# Reading a Nanobody Interface: Choosing Side Chains for a DUF3127 Domain

The target is a DUF3127 domain-containing protein from Pseudomonadota; the DUF label marks a domain family of unknown function. The binder is a nanobody, a single antibody domain that reaches its target mainly through three loops, CDR1, CDR2 and CDR3. Every structure here is modelled, and each verdict on binding comes from judging those modelled interfaces, not from an experiment.

Target sequence: MAVLEGNVAFVNLDEHEVYQGQSTGKYSLVLSLESADADKLAEQGVKLREYEGTKQRKFASKYDVPLFDAEGMDFNGRLTRGSKVRIAYQEGQEHPVHGVSTYLNKVKVLELAEAADGGGDF

Starting nanobody: QVQLVESGGGLVQPRGSLRLSCAASGFIFGDYAWSWYRQAPGKEREMVSTIDLWLGSINYSDSVKGRFTISRDNAKNTVYLHMNSLKPEDTAVYYCNAYDDDSNPWGQGTQVTVSS

Residues are numbered sequentially along each chain, so nanobody numbers may differ from standard antibody schemes.

The target site combines strands and loops. Its strands offer Val30, Arg49, Gln56, Arg57, Lys58 and Tyr103. Its loops add Lys26, Lys47 and Lys62, which are positively charged, along with Glu17, Tyr19, Gln20, Gln22, Ser23, Thr24, Leu48, His95, Val97, His98 and Ser101. The surface is therefore largely basic, with aromatic and polar patches.

In the starting nanobody, Trp54 of CDR2 lies across target Val30, Arg49, Arg57 and Lys58. In CDR3, Tyr99 rests against target His95 and His98, while Asp101 and Asp102 form salt bridges with target Lys26. Each candidate below changes the running best, which is replaced only when a candidate is predicted to do better.

## 1. Asp52→Met / Ser57→Tyr

Both mutations sit in CDR2. Asp52 only grazes target Val97 and His98, and Ser57 has no steady contact. What happens when a charged residue and a small polar one both give way to larger side chains?

Result: The candidate is predicted to bind more tightly and becomes the running best. Met52 now packs against target His98, while Tyr57 makes only light contact with Lys47 and Val97. Nearby, Asp31 gains a backbone hydrogen bond to His98, though Tyr99 loses its hydrogen bond to Ser101. Added nonpolar surface at Met52 may help, but the two mutations are not separated.

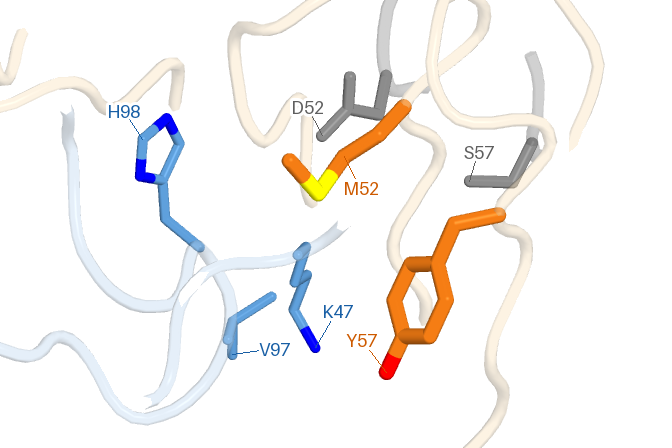
Close-up of Asp52→Met / Ser57→Tyr with target Lys47, Val97 and His98; the old side chains are gray, the new ones orange and the target's residues blue. The close-ups each come from a single predicted structure, whose polar contacts are dashed; only those that persist from model to model count as bonds in the text.

## 2. Tyr99→Ser / Asp101→Glu

Both positions are in CDR3. Tyr99 packs against target His95 and His98; Asp101 hydrogen-bonds to target Ser101 and Tyr103 and also packs on Tyr103. Can a small hydroxyl residue and a longer acid do the same work?

Result: By the model, this candidate is far less likely to bind, and the running best stays. Neither new side chain settles into a placement that can be trusted, so no replacement contacts can be read. Serine lacks the aromatic surface of tyrosine, which may contribute, but the pair leaves each mutation's share unknown.

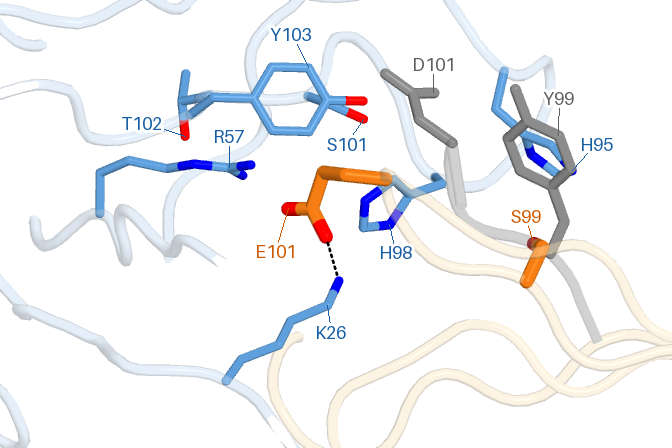
Close-up of Tyr99→Ser / Asp101→Glu with target Lys26, Arg57, His95, His98, Ser101, Thr102 and Tyr103.

## 3. Tyr99→Phe

Here Tyr99, still packed against target His95 and His98, changes alone. Phenylalanine keeps the aromatic ring and drops the hydroxyl. Is the ring enough?

Result: No, according to the prediction: the candidate is expected to be a much weaker binder, so the running best is unchanged. The model gives Phe99 no dependable position. The lost hydroxyl is the only chemical difference, which suggests that its polarity matters here. The running best's listed contacts for Tyr99 are packing ones, however, so they do not show how.

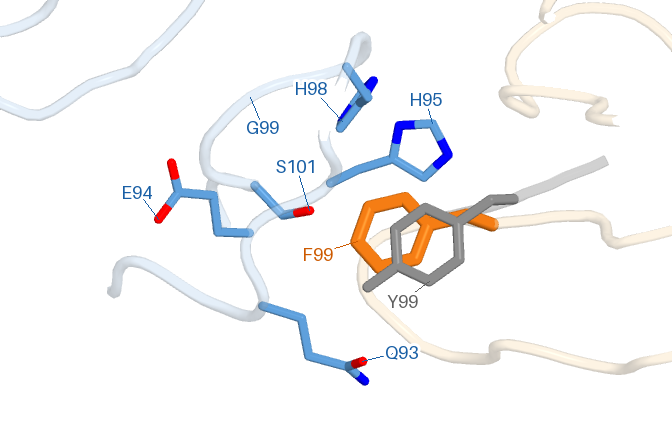
Close-up of Tyr99→Phe with target Gln93, Glu94, His95, His98, Gly99 and Ser101.

## 4. Asp31→Asn

Asp31 lies in CDR1, where its backbone hydrogen-bonds to target His98. Asparagine is nearly the same size but carries no charge. Does the negative charge matter at this position?

Result: The candidate is predicted to bind more weakly, and the running best is kept. Asn31 has only a faint contact with target Lys58, and the backbone hydrogen bond to His98 is gone. Asp101 also loses its hydrogen bond to target Tyr103. Removing a negative charge beside a basic surface is a likely part of the cost.

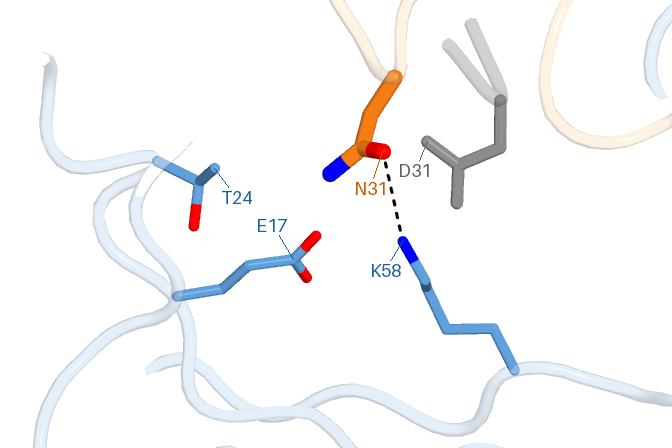
Close-up of Asp31→Asn with target Glu17, Thr24 and Lys58.

## 5. Ala33→Leu

Ala33, in CDR1, places its small side chain against target His98. Leucine is also nonpolar but considerably larger. Does the extra bulk find useful surface?

Result: A much weaker binder is expected, and the running best remains in place. Leu33 has no reliably modelled position, so its contacts cannot be described. A plausible reading is that the larger side chain does not fit well at this spot.

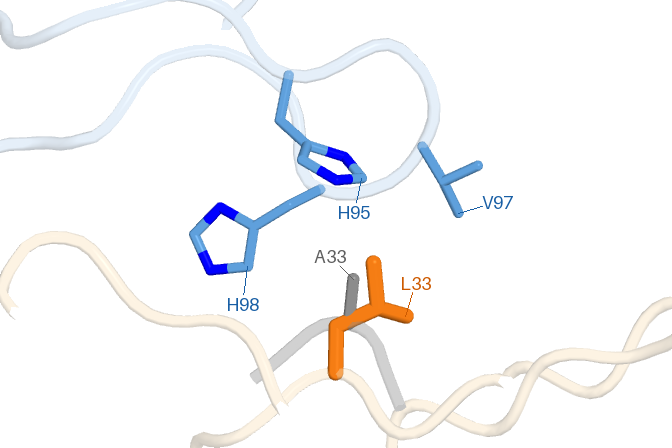
Close-up of Ala33→Leu with target His95, Val97 and His98.

## 6. Asp102→Val

Asp102 of CDR3 forms salt bridges with target Lys26 and Lys62 and packs on Lys62. Valine is nonpolar and uncharged. Can it stand in for the acid?

Result: The model makes this candidate far less likely to bind, so the running best carries on. No trustworthy arrangement emerges for Val102. Whatever its position, valine cannot form a salt bridge with either lysine, and that loss is the likeliest reason.

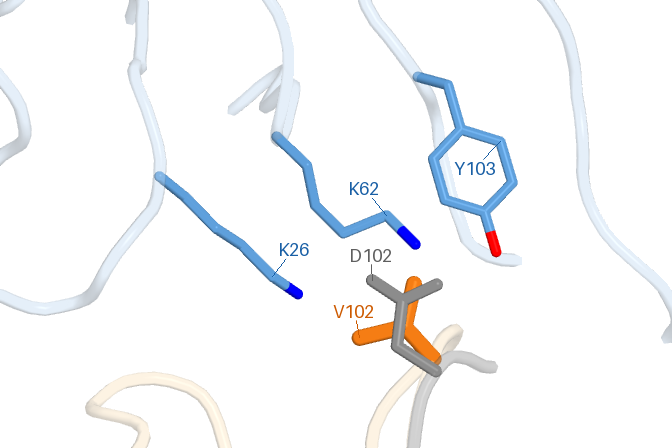
Close-up of Asp102→Val, with the variant laid onto the earlier design's pose, and target Lys26, Lys62 and Tyr103.

## 7. Ala33→Ile

Back in CDR1, Ala33 still packs against target His98. Isoleucine is another larger nonpolar side chain, this time branched close to the backbone. Does a different shape change the answer?

Result: It is predicted to bind much more weakly, leaving the running best as it was. The modelled position of Ile33 is too uncertain to interpret. Like leucine, isoleucine adds bulk, so limited room remains a reasonable inference.

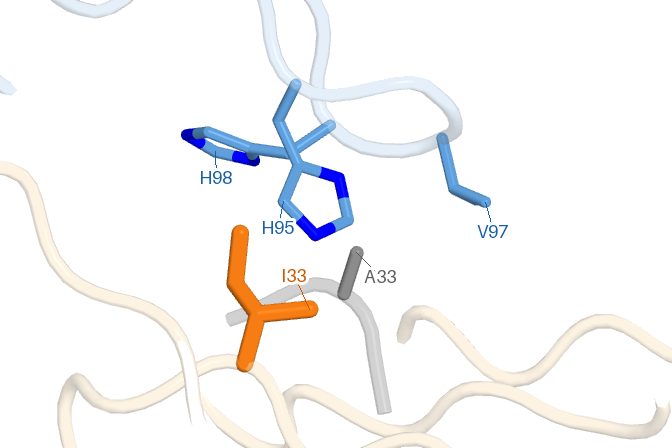
Close-up of Ala33→Ile with target His95, Val97 and His98.

## 8. Phe27→Tyr

Phe27, near the start of CDR1, packs against target Gln22. Tyrosine keeps the ring and adds a hydroxyl. Is a polar group welcome beside this part of the target?

Result: The candidate is expected to be a stronger binder and becomes the running best. Tyr27 keeps its packing on Gln22; nearby, Phe29 now packs on target Ser23 and Trp54 on Gln56. The added hydroxyl may suit this polar neighborhood, although no new direct contact from Tyr27 itself is seen.

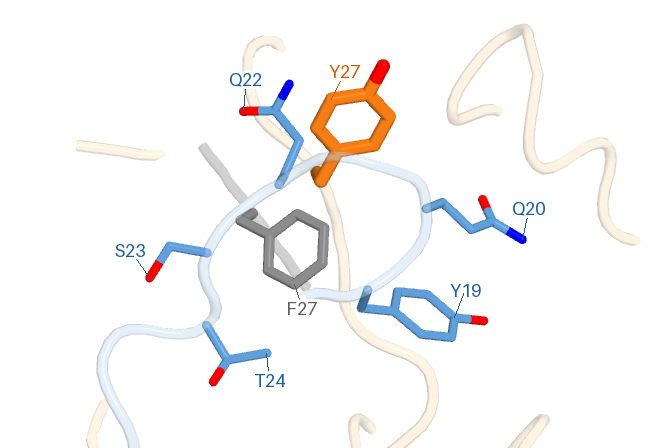
Close-up of Phe27→Tyr with target Tyr19, Gln20, Gln22, Ser23 and Thr24.

## 9. Trp54→Ile / Tyr99→Gln

This candidate joins CDR2 and CDR3. Trp54 packs across target Val30, Arg49, Gln56, Arg57 and Lys58, while Tyr99 packs on His95 and His98. Can two non-aromatic side chains hold those surfaces?

Result: Binding is predicted to be much weaker, and the running best does not change. Neither Ile54 nor Gln99 has a position worth interpreting. Both mutations remove an aromatic ring, a likely handicap, but their separate effects cannot be told apart.

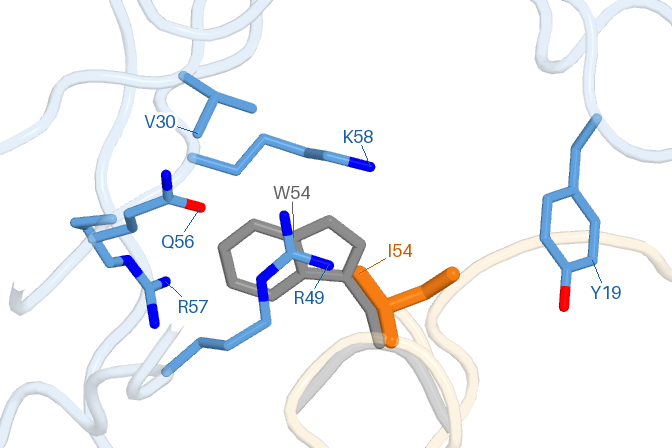
Close-up of Trp54→Ile, with the variant laid onto the earlier design's pose, and target Tyr19, Val30, Arg49, Gln56, Arg57 and Lys58.

## 10. Ala33→Val / Met52→Asp

Ala33 packs on target His98, and Met52 packs on Lys47 and His98. Valine is only modestly larger than alanine; aspartate brings back the acid that position 52 held at the start. How does this pair fare?

Result: The candidate is far less likely to bind, by the model, and the running best holds. Both new side chains lack a dependable placement. Added bulk at 33 and lost nonpolar surface at 52 could each contribute, but this test cannot divide the blame.

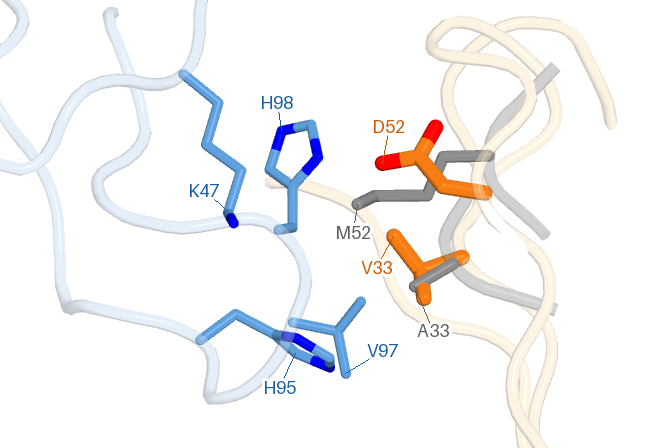
Close-up of Ala33→Val / Met52→Asp with target Lys47, His95, Val97 and His98.

## 11. Phe29→Tyr / Leu55→Arg

Phe29 of CDR1 packs against target Tyr19, Gln22, Ser23 and Thr24. Leu55 of CDR2 packs against Lys47, Leu48 and Arg49. What follows from adding a hydroxyl to one and a positive charge to the other?

Result: A much weaker binder is expected, and the running best stays. The model places neither Tyr29 nor Arg55 convincingly. Arginine would bring positive charge toward target Lys47 and Arg49, so repulsion is a fair suspicion, though the effect of Tyr29 is not isolated.

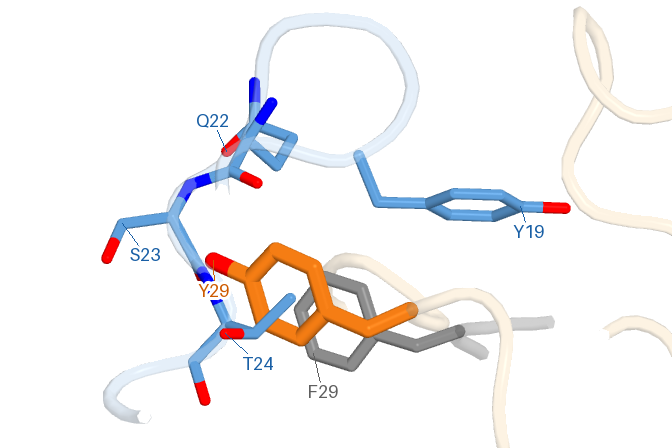
Close-up of Phe29→Tyr, with the variant laid onto the earlier design's pose, and target Tyr19, Gln22, Ser23 and Thr24.

## 12. Trp54→Asp

Trp54 of CDR2 spreads over target Val30, Arg49, Gln56, Arg57 and Lys58. Aspartate gives up that broad ring system for a negative charge near basic residues. Is the exchange worthwhile?

Result: It is predicted to bind more weakly, so the running best is retained. Asp54 does form a salt bridge with target Lys58 and a backbone hydrogen bond to Arg49, but it also sits near the like charge of Glu17. Asp31 loses its own salt bridge with Lys58. The new charge pairing probably does not make up for the lost aromatic packing.

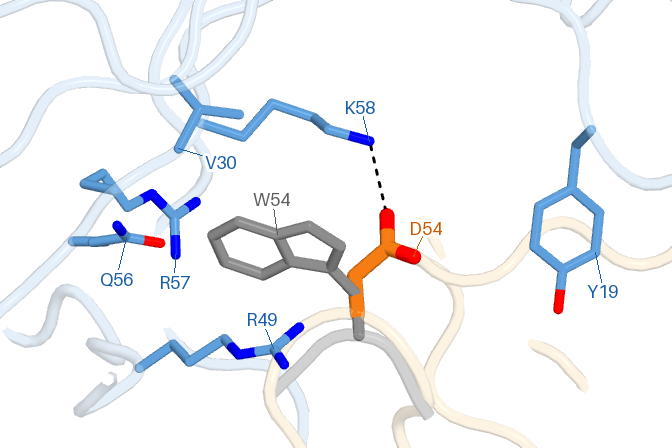
Close-up of Trp54→Asp with target Tyr19, Val30, Arg49, Gln56, Arg57 and Lys58.

## 13. Trp54→Phe

The same Trp54, with the same five target neighbors, now becomes phenylalanine, which is aromatic but smaller. Will any aromatic ring serve?

Result: The candidate is expected to be a much weaker binder, and the running best is untouched. Phe54 still packs on target Val30, Arg49 and Lys58, but not on Gln56 or Arg57. Phe29 also loses packing on Tyr19, Gln22 and Ser23. The smaller ring likely covers too little surface, yet the contacts do not fully explain why phenylalanine fares worse than aspartate.

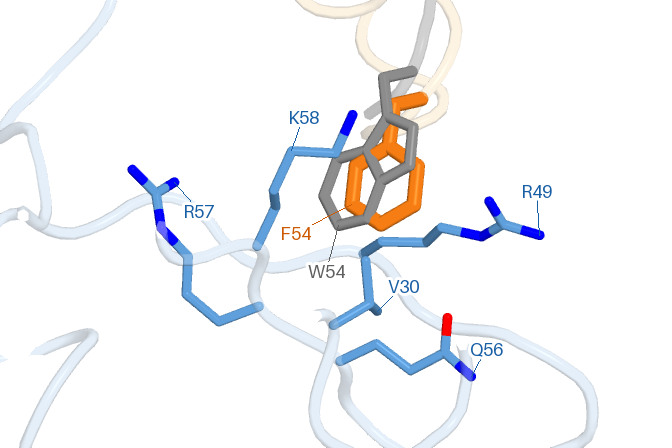
Close-up of Trp54→Phe with target Val30, Arg49, Gln56, Arg57 and Lys58.

## 14. Ala33→Phe

Ala33 in CDR1 packs against target His98. Phenylalanine brings a large aromatic ring to the same histidine. Does aromatic character make the size worthwhile?

Result: The prediction is much weaker binding, and the running best survives. Phe33 does pack on His98, but contacts around it disappear: Asp31's backbone hydrogen bond to His98, Thr50's packing on Val97 and Met52's packing on Lys47. The bulky ring may disturb its neighbors.

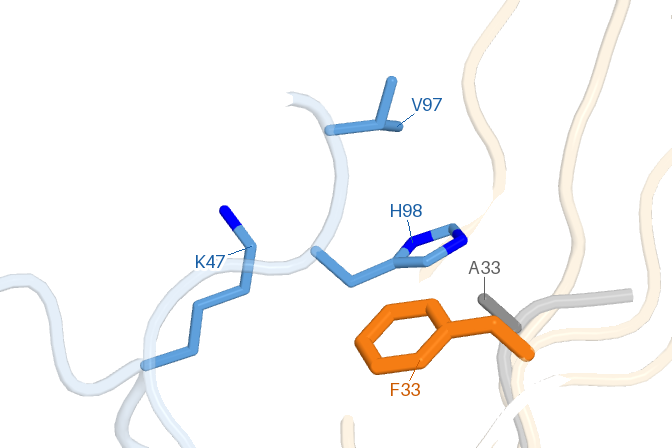
Close-up of Ala33→Phe with target Lys47, Val97 and His98.

## 15. Gly30→Pro

Gly30 in CDR1 has only a passing contact with target Tyr19. Proline adds a compact nonpolar side chain and is more rigid. Does the loop benefit?

Result: The model makes this candidate more likely to bind, and it becomes the running best. Pro30 now packs on Tyr19. Its added nonpolar surface against an aromatic residue is a likely reason.

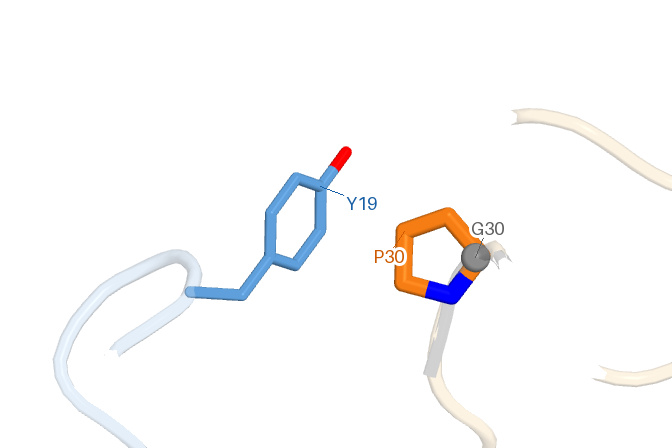
Close-up of Gly30→Pro with target Tyr19.

## 16. Tyr27→Phe / Pro30→Trp

Tyr27 packs on target Gln22, and Pro30 packs on Tyr19. This candidate removes the hydroxyl at 27 and places a much larger aromatic side chain at 30. Does greater reach pay off?

Result: It is predicted to bind much more weakly, so the running best stands. Phe27 still packs on Gln22, while Trp30 packs on Tyr19 and Lys58 and hydrogen-bonds to Glu17. These contacts look favorable and do not explain the decline, and the mutations are not tested separately.

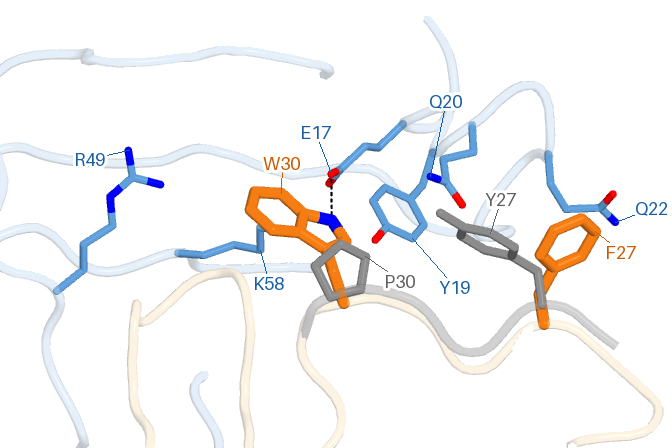
Close-up of Tyr27→Phe / Pro30→Trp with target Glu17, Tyr19, Gln20, Gln22, Arg49 and Lys58.

## The design that remains

The overall best is the candidate with Gly30→Pro, which also carries Asp52→Met, Ser57→Tyr and Phe27→Tyr. It is predicted to bind far more tightly than the starting nanobody.

Final nanobody: QVQLVESGGGLVQPRGSLRLSCAASGYIFPDYAWSWYRQAPGKEREMVSTIMLWLGYINYSDSVKGRFTISRDNAKNTVYLHMNSLKPEDTAVYYCNAYDDDSNPWGQGTQVTVSS

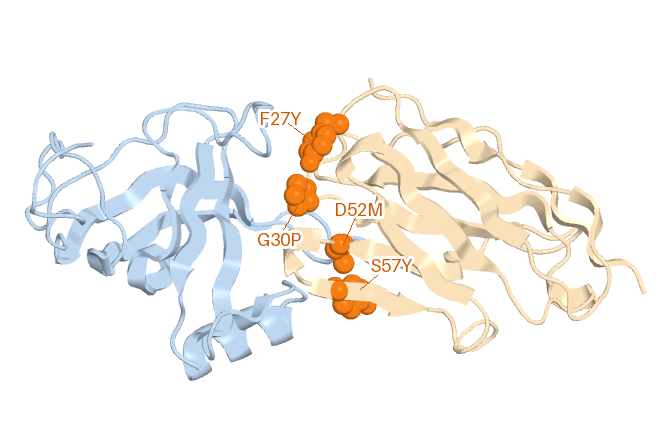
The whole final complex, with the target pale blue, the binder pale orange and the side chains that differ from the start shown as orange spheres.

## What this target wants from a binder

The predictions favor a broad aromatic anchor at position 54. Tryptophan spans target Val30, Arg49, Gln56, Arg57 and Lys58; phenylalanine and aspartate each fare worse alone, and isoleucine fails in a pair. At position 99, tyrosine is favored against His95 and His98, and the phenylalanine test suggests that its hydroxyl matters as well as its ring.

Acids suit the basic parts of the site. Asp102 pairs with target Lys26 and Lys62, and replacing it with valine is costly in the model. Asp31, beside Lys58 and His98, is preferred over asparagine. Asp101 contacts Ser101 and Tyr103, but its own importance remains unproven because it changes only alongside Tyr99.

Position 33 favors a small side chain. Leucine, isoleucine and phenylalanine all do much worse alone, and valine does so alongside another mutation. In the rest of CDR1, tyrosine is preferred over phenylalanine at 27, and proline over glycine at 30. Tryptophan at 30 is doubtful, since it is tested only together with the loss of Tyr27's hydroxyl.

Other lessons are tentative. Methionine at 52 packs on Lys47 and His98, and aspartate there belongs to the weaker-predicted design in both comparisons, but always with a second change. Tyr57 arrives with Met52, so its value is unknown. Phe29 and Leu55 make extensive contacts and are sensible to keep, while arginine at 55 risks repulsion from Lys47 and Arg49. Overall, the predictions favor keeping the broad aromatic and acidic contacts, avoiding bulk at 33, and not assuming that a larger side chain or an extra contact means a better binder.